The starting design is a 94-residue minibinder that rests two of its strands and a trailing loop against a bacterial glutaredoxin. Every structure and binding change described here is a computational prediction, not an observation.

Target sequence: MPLIKIYTWNYCPYCVRAKRFFEEKGWTYEEVNLDGKDDEMQKLIEKTHHRTVPQIFIGEVFIGGYTDMMEKERSGELAKIVENQ

Starting design: SKKKKRKKRLIVLLVPGPEEDEEEADEKAVNAVKNAVKNGKKNATVAAPKGPTKKDMKKLEKRLKKRIKKALKELAKDENVEYLLIFMIPEVPQ

On the binder's first strand, I11, L13 and V15 cover a patch formed by target W9, M41, Q42 and I45, while R9 pairs with target E46. Binder K42 forms a salt bridge with target D39, and binder N43 hydrogen-bonds to target D38.

The third strand runs past target R51, which also pairs with binder E61. The loop beyond it makes backbone hydrogen bonds to target R51 and V53, and sets binder E91 against target Y14, G65, Y66 and T67. Each candidate is built from and compared with the parent, the best design so far.

Do L14Q and P93M help or harm binding?

Prediction: They harm it, and the parent stays. Binder L14 only grazes target W9, and binder P93 only grazes target Y14. The candidate cannot be placed reliably on the target, and such light contacts do not explain why.

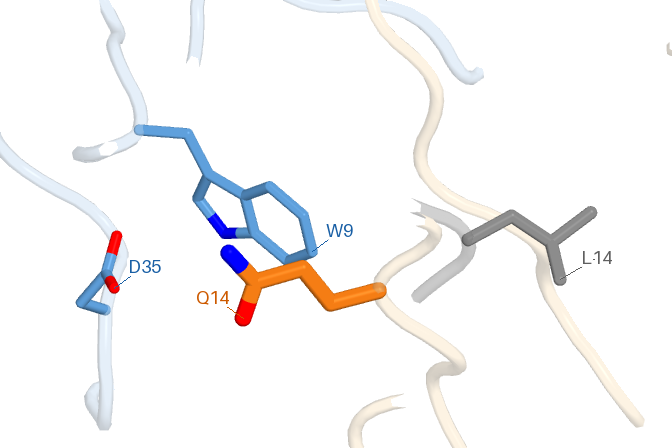
L14Q near target W9 and D35, overlaid on the parent's pose, with the old side chain gray, the new one orange and target residues blue. In every panel, a dashed line is a polar contact in that particular model; a bond that most other predictions lack is treated as absent in the text.

Do V15W, K42Y, N43D and E91Y strengthen or weaken binding?

Prediction: They weaken it greatly, leaving no dependable pose. K42Y removes the charge that pairs with target D39, N43D puts an acid beside target D38, and V15W adds bulk at target W9. E91Y removes the carboxylate that hydrogen-bonds to target Y66 and T67. Any of these could contribute.

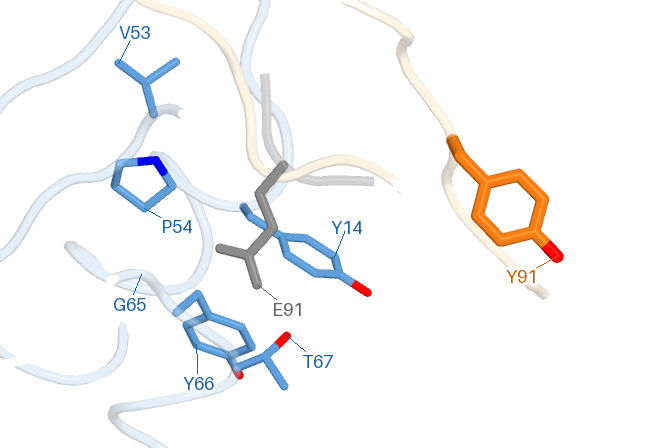
E91Y overlaid on the parent's pose, among target Y14, V53, G65, Y66 and T67.

Is the combination of I11L, E91L and P93S neutral for binding?

Prediction: No, it is strongly detrimental, and no clear binding mode emerges. I11L reshapes a side chain lying against target M41, Q42 and I45, while P93S may loosen the binder's loop. A leucine side chain cannot make binder E91's hydrogen bonds, which is one plausible cost.

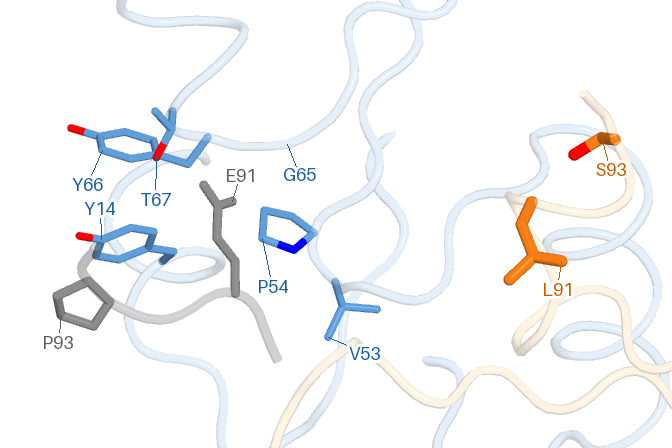
E91L and P93S overlaid on the parent's pose, near target Y14, Y66 and T67.

Do V15Y, N43R and E91F disrupt or promote association with the target?

Prediction: They disrupt it severely, and the candidate's placement is uncertain. Larger side chains replace those that meet target W9 and D38, and a nonpolar ring replaces the glutamate at target T67. Crowding and lost hydrogen bonds are both possible causes.

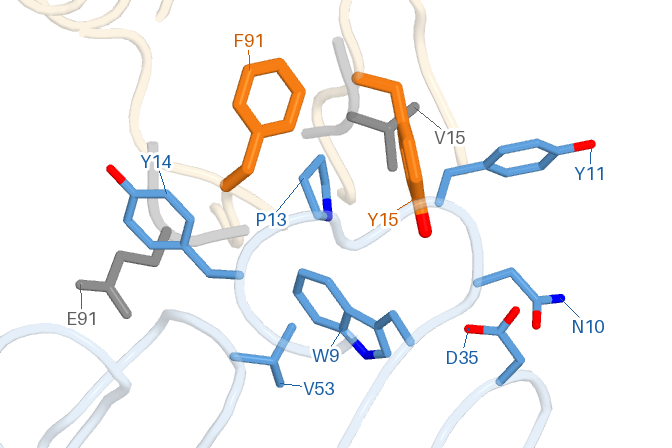
E91F and V15Y with target W9, Y11, Y14 and V53.

Good or bad for binding: F87W with I89N?

Prediction: Bad, with no trustworthy pose. In the parent, binder F87 hydrogen-bonds to target R51, and binder I89 to target R51 and V53. These are backbone bonds that the new residues could also make, so the harm may come indirectly, through the shape of the strand and loop.

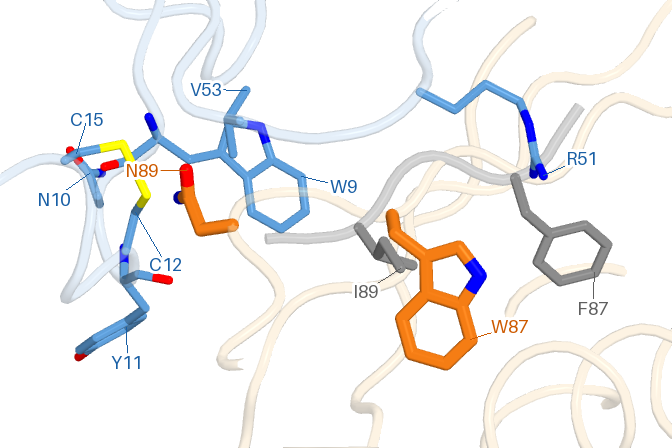
I89N and F87W overlaid on the parent's pose, with target W9, Y11, R51 and V53.

What is the verdict on R9K, L13M, V15I and N43S: tighter, looser or the same binding?

Prediction: Tighter, and this candidate becomes the parent. Binder K9 keeps the salt bridge to target E46, binder M13 still lies against target W9 and M41, and binder S43 keeps a hydrogen bond to target D38. Binder I15 reaches target Y11 as well as W9, and binder P16 also gains contact with that tyrosine. Better coverage of the two aromatic rings may explain the gain, though no substitution is tested alone.

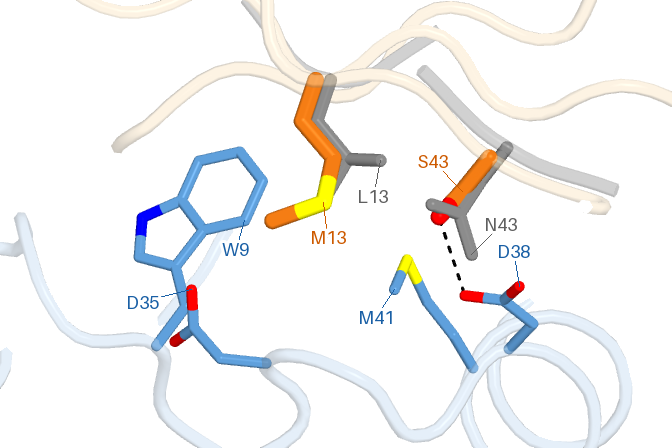
L13M and N43S with target W9, D35, D38 and M41.

Do K9Y, M13V, E61D and P90F help or harm binding?

Prediction: They harm it badly, and no reliable pose remains. K9Y gives up the charge facing target E46, while M13V and E61D shorten side chains that reach target M41 and R51, respectively. P90F puts a large ring where a compact proline fits against target W9 and Y11. Their effects cannot be separated.

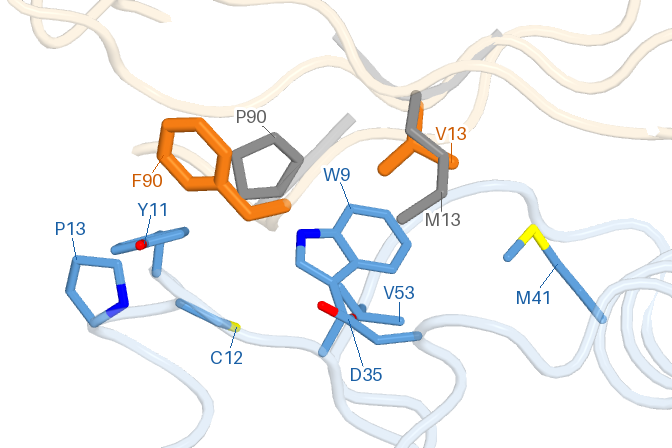
P90F and M13V with target W9, Y11, M41 and V53.

Do S43P and V92L strengthen or weaken binding?

Prediction: They weaken it sharply, leaving the pose unresolved. Binder S43 hydrogen-bonds to target D38, and proline has neither a hydroxyl nor a backbone NH to offer. That seems the likelier cause, since binder V92 only brushes target Y14.

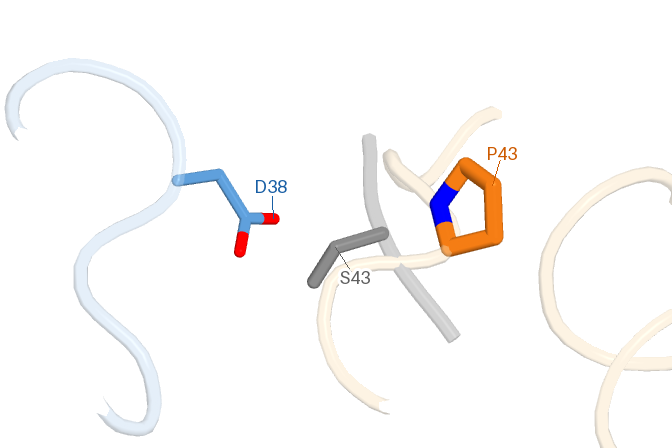
S43P overlaid on the parent's pose, beside target D38.

Are F87L and I89L, taken together, neutral for binding?

Prediction: No, they are detrimental. The backbone hydrogen bonds to target R51 and V53 survive, but binder L89 lacks isoleucine's contact with target T52. That small difference need not be the cause, as losing the aromatic ring or moving the side chain's branch point could also matter.

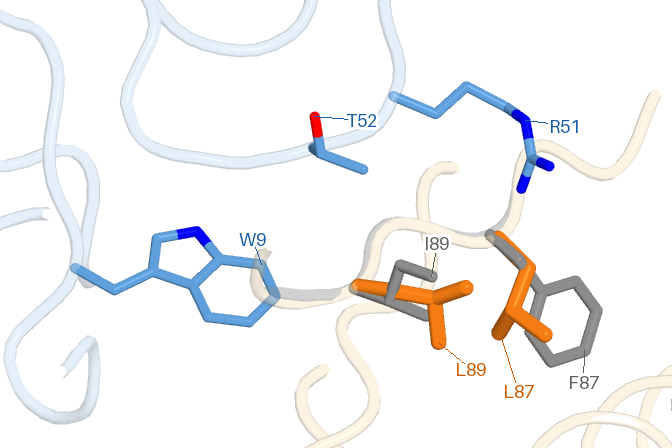
I89L and F87L with target W9, R51 and T52.

Do E91Q, V92I and P93V disrupt or promote association?

Prediction: They disrupt it severely. Binder positions 92 and 93 meet target Y14 much as before. Binder Q91 keeps several hydrogen bonds, but loses the one to the target T67 backbone and its close fit against target G65 and Y66. Backbone NH groups at the start of a helix generally favor a negative charge, so a neutral amide is probably a poor stand-in here.

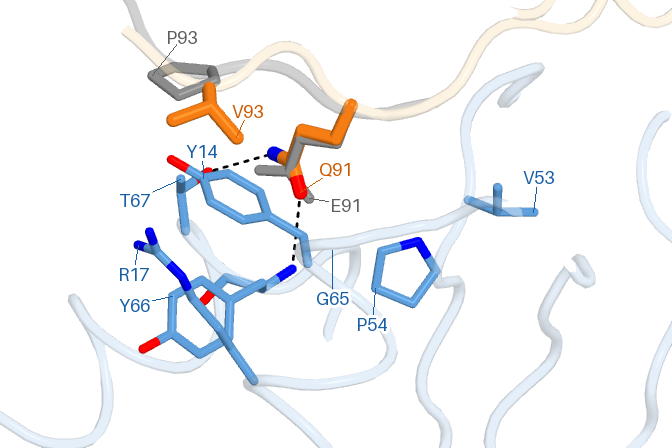
E91Q and P93V with target Y14, G65, Y66 and T67.

Good or bad for binding: I11L, M13S, E91L and P93M?

Prediction: Very bad, and the candidate finds no convincing position. Serine is probably too small to cover target W9 and M41 as binder M13 does, and the carboxylate at binder position 91 is gone again. The other substitutions, facing target Q42 and Y14, may add to the loss.

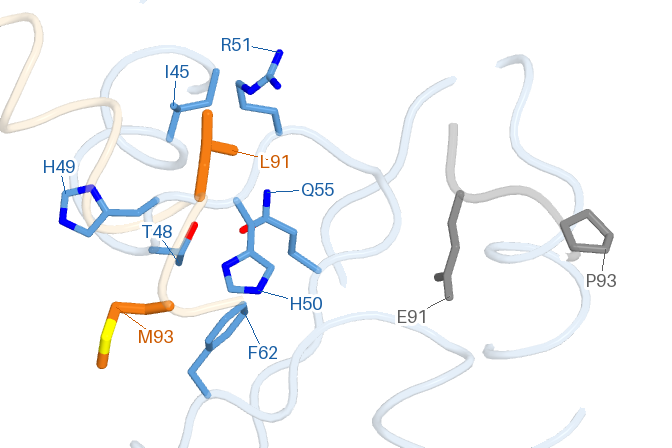
E91L and P93M overlaid on the parent's pose, with target I45, H49, R51 and Q55.

What is the verdict on M13R with K42R: tighter, looser or the same binding?

Prediction: Tighter, and both substitutions pass into the new parent. Binder R13 still lies along target W9 and M41 and adds a salt bridge to target D35. Arginine seems well suited here, with a hydrocarbon stem for the nonpolar patch and a charged tip for the acid beside it. Binder R42 keeps lysine's contacts with target D38 and D39 and also reaches target Q42, so either substitution may contribute.

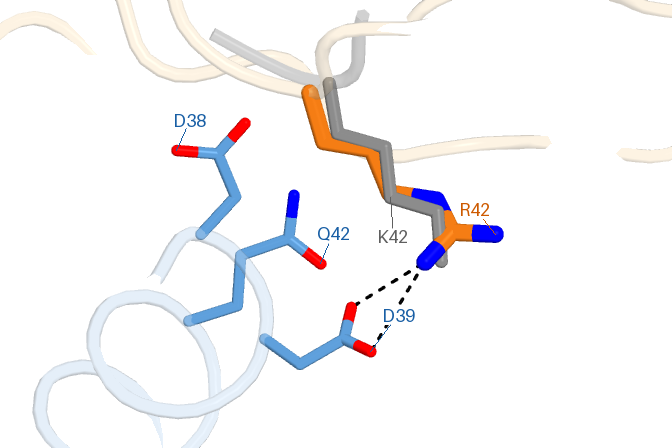
K42R with target D38, D39 and Q42.

Do I11Y and F87W help or harm binding?

Prediction: They harm it greatly. The new tyrosine still meets target M41, Q42 and I45, but binder W87 loses the backbone hydrogen bond to target R51. Binder I15 also loses contact with target Y11, and binder R42 with target D38, suggesting that the extra bulk shifts the interface.

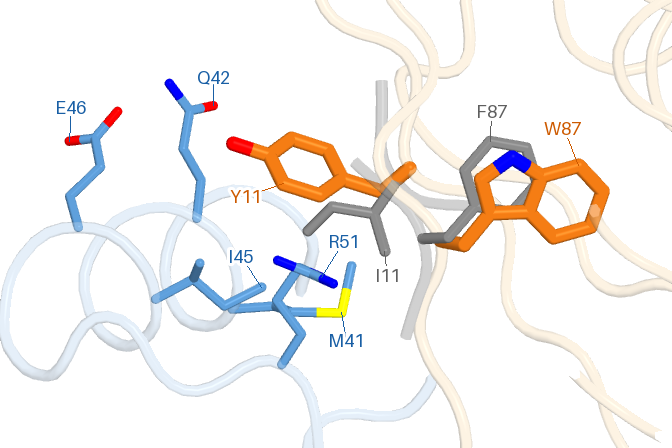
I11Y and F87W with target M41, Q42, I45 and R51.

Do I15V and T45H strengthen or weaken binding?

Prediction: They weaken it. Binder V15 still touches target W9 and Y11, and binder position 45 makes no lasting contact before or after. The cause may be indirect: binder I11 loses contact with target I45, and binder R42 loses its backbone hydrogen bond to target D38.

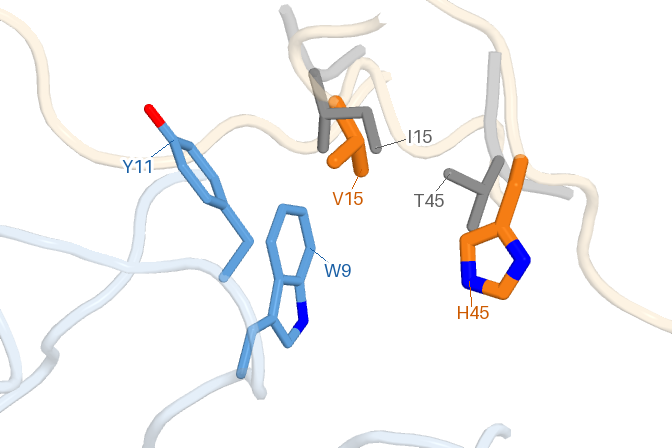
I15V and T45H with target W9 and Y11.

Is R42P with M88W a neutral change for binding?

Prediction: No, it is strongly detrimental. Binder W88 keeps methionine's neighbors and adds target L34, L44 and V53. However, binder P42 loses the salt bridge to target D39, and binder positions 42 and 43 lose their backbone hydrogen bonds to target D38. Proline may distort that loop, or tryptophan may touch more simply because it is oversized.

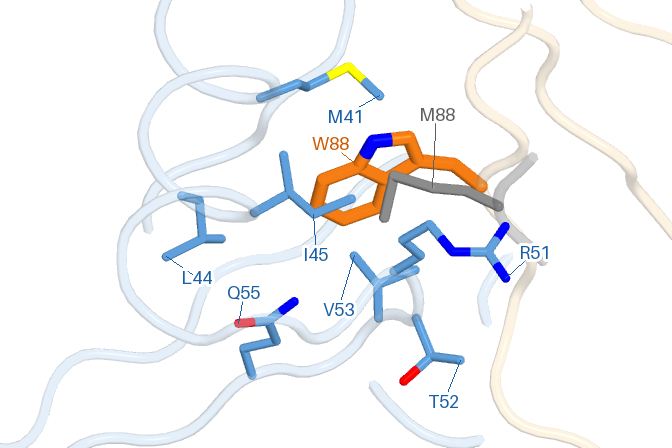
M88W among target M41, L44, I45, R51, T52 and V53.

Do I11L and P90D disrupt or promote association?

Prediction: They disrupt it severely. Binder L11 trades target I45 for D38, and binder D90 trades target Y11 for C12. Binder R13 gains a hydrogen bond to target N10 but leaves target M41, while binder I15 and P16 both leave target Y11. Uncovering that ring and placing a charge against target W9 could both be costly.

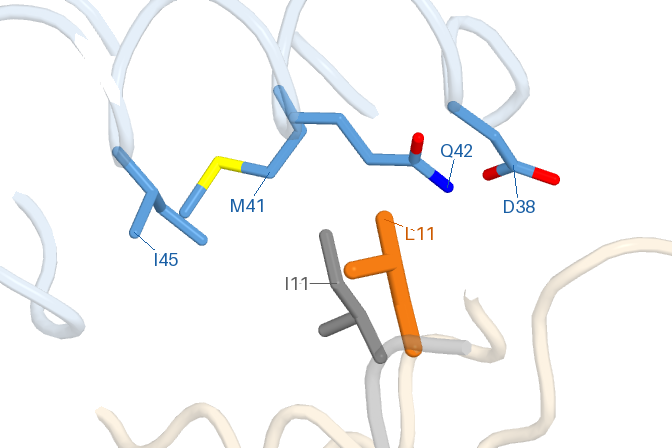
I11L with target D38, M41, Q42 and I45.

Good or bad for binding: R42D, I89T and P93K?

Prediction: Good, and this candidate becomes the parent. The contacts do not explain the gain. Binder D42 gives up a salt bridge and sits near the like charges of target D38 and D39, binder T89 loses contact with target T52, and binder K93 only skims target Y14. The backbone hydrogen bonds to target D38, R51 and V53 all persist, which suggests they matter more than the side-chain contacts lost.

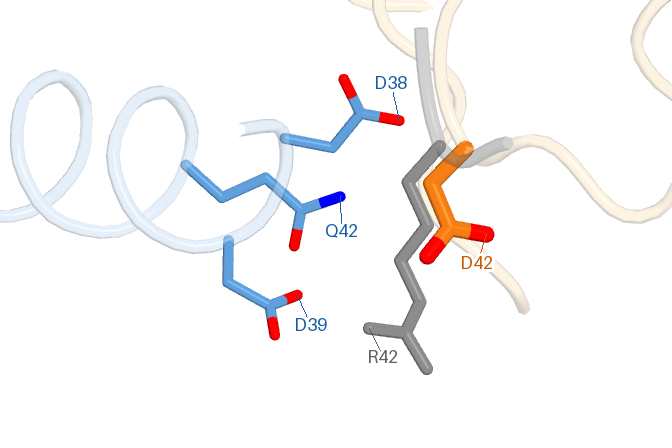
R42D with target D38, D39 and Q42.

What is the verdict on K9Q, T89K and E91F: tighter, looser or the same binding?

Prediction: Much looser, with no settled pose. K9Q removes the charge that pairs with target E46, and E91F removes the acid at target Y66 and T67. T89K also replaces a beta-branched residue that may keep the binder's backbone extended along target R51 and V53.

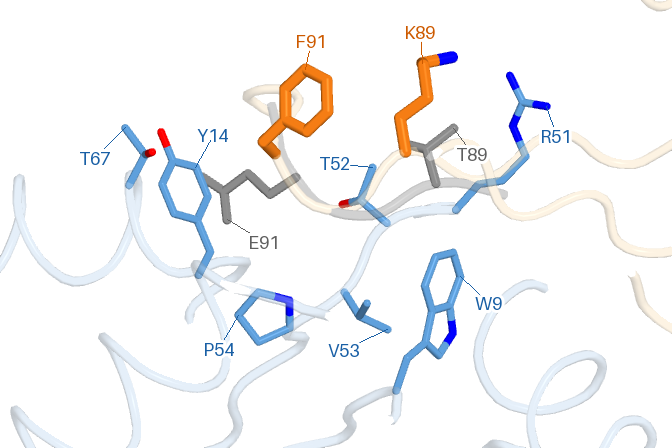
E91F and T89K with target Y14, R51, V53 and T67.

Do T89G and E91L help or harm binding?

Prediction: They harm it badly, and the binding mode is uncertain. Glycine may make the backbone too flexible to pair well with target R51 and V53, while leucine's side chain offers no hydrogen bonds to target Y66 or T67. The parent stays.

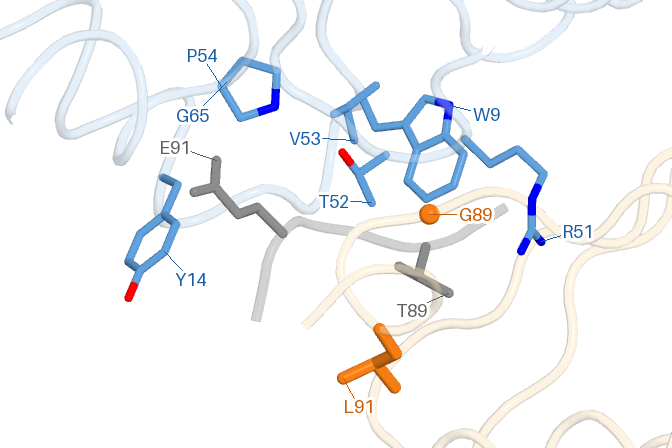
E91L and T89G overlaid on the parent's pose, with target Y14, R51, V53 and G65.

The best design overall is the candidate that adds R42D, I89T and P93K. It differs from the start by R9K, L13R, V15I, K42D, N43S, I89T and P93K, has a confidently modelled interface, and is predicted to bind far better.

Final design: SKKKKRKKKLIVRLIPGPEEDEEEADEKAVNAVKNAVKNGKDSATVAAPKGPTKKDMKKLEKRLKKRIKKALKELAKDENVEYLLIFMTPEVKQ

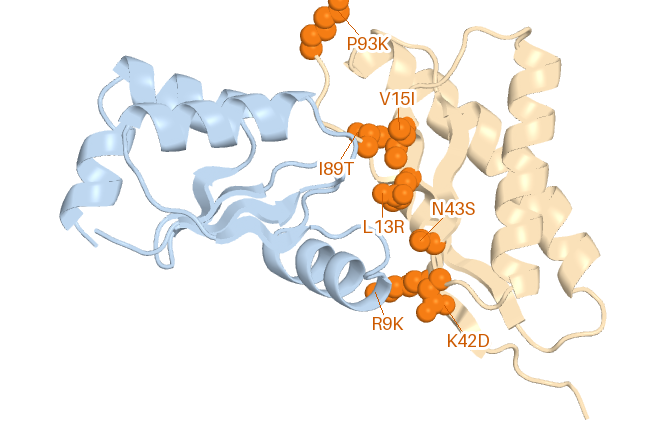
The final complex, with the target pale blue, the binder pale orange and side chains that differ from the start as orange spheres.

Against this target, the predictions most consistently favor glutamate at binder position 91, hydrogen-bonded to target Y66 and T67. Every candidate that replaces it fares far worse, even with glutamine, although each carries other substitutions too. They also favor backbone bonding to target R51 and V53, with phenylalanine at binder position 87 and beta-branched threonine or isoleucine at 89.

Over target W9, Y11, M41 and I45, the favored cover is nonpolar and moderate in size: binder I11, I15, P16, I86, M88 and P90. Around it, binder K9, R13 and E61 pair with target E46, D35 and R51, respectively. Binder position 43 appears to suit a small hydrogen-bond donor for target D38, while position 42 accepts either charge with its backbone bond intact.

The changes to avoid, judging from these combined substitutions, are proline at binder position 42 or 43, larger aromatic rings at 11, 15, 87 or 88, short side chains at 13, and any replacement of binder P90 or E91.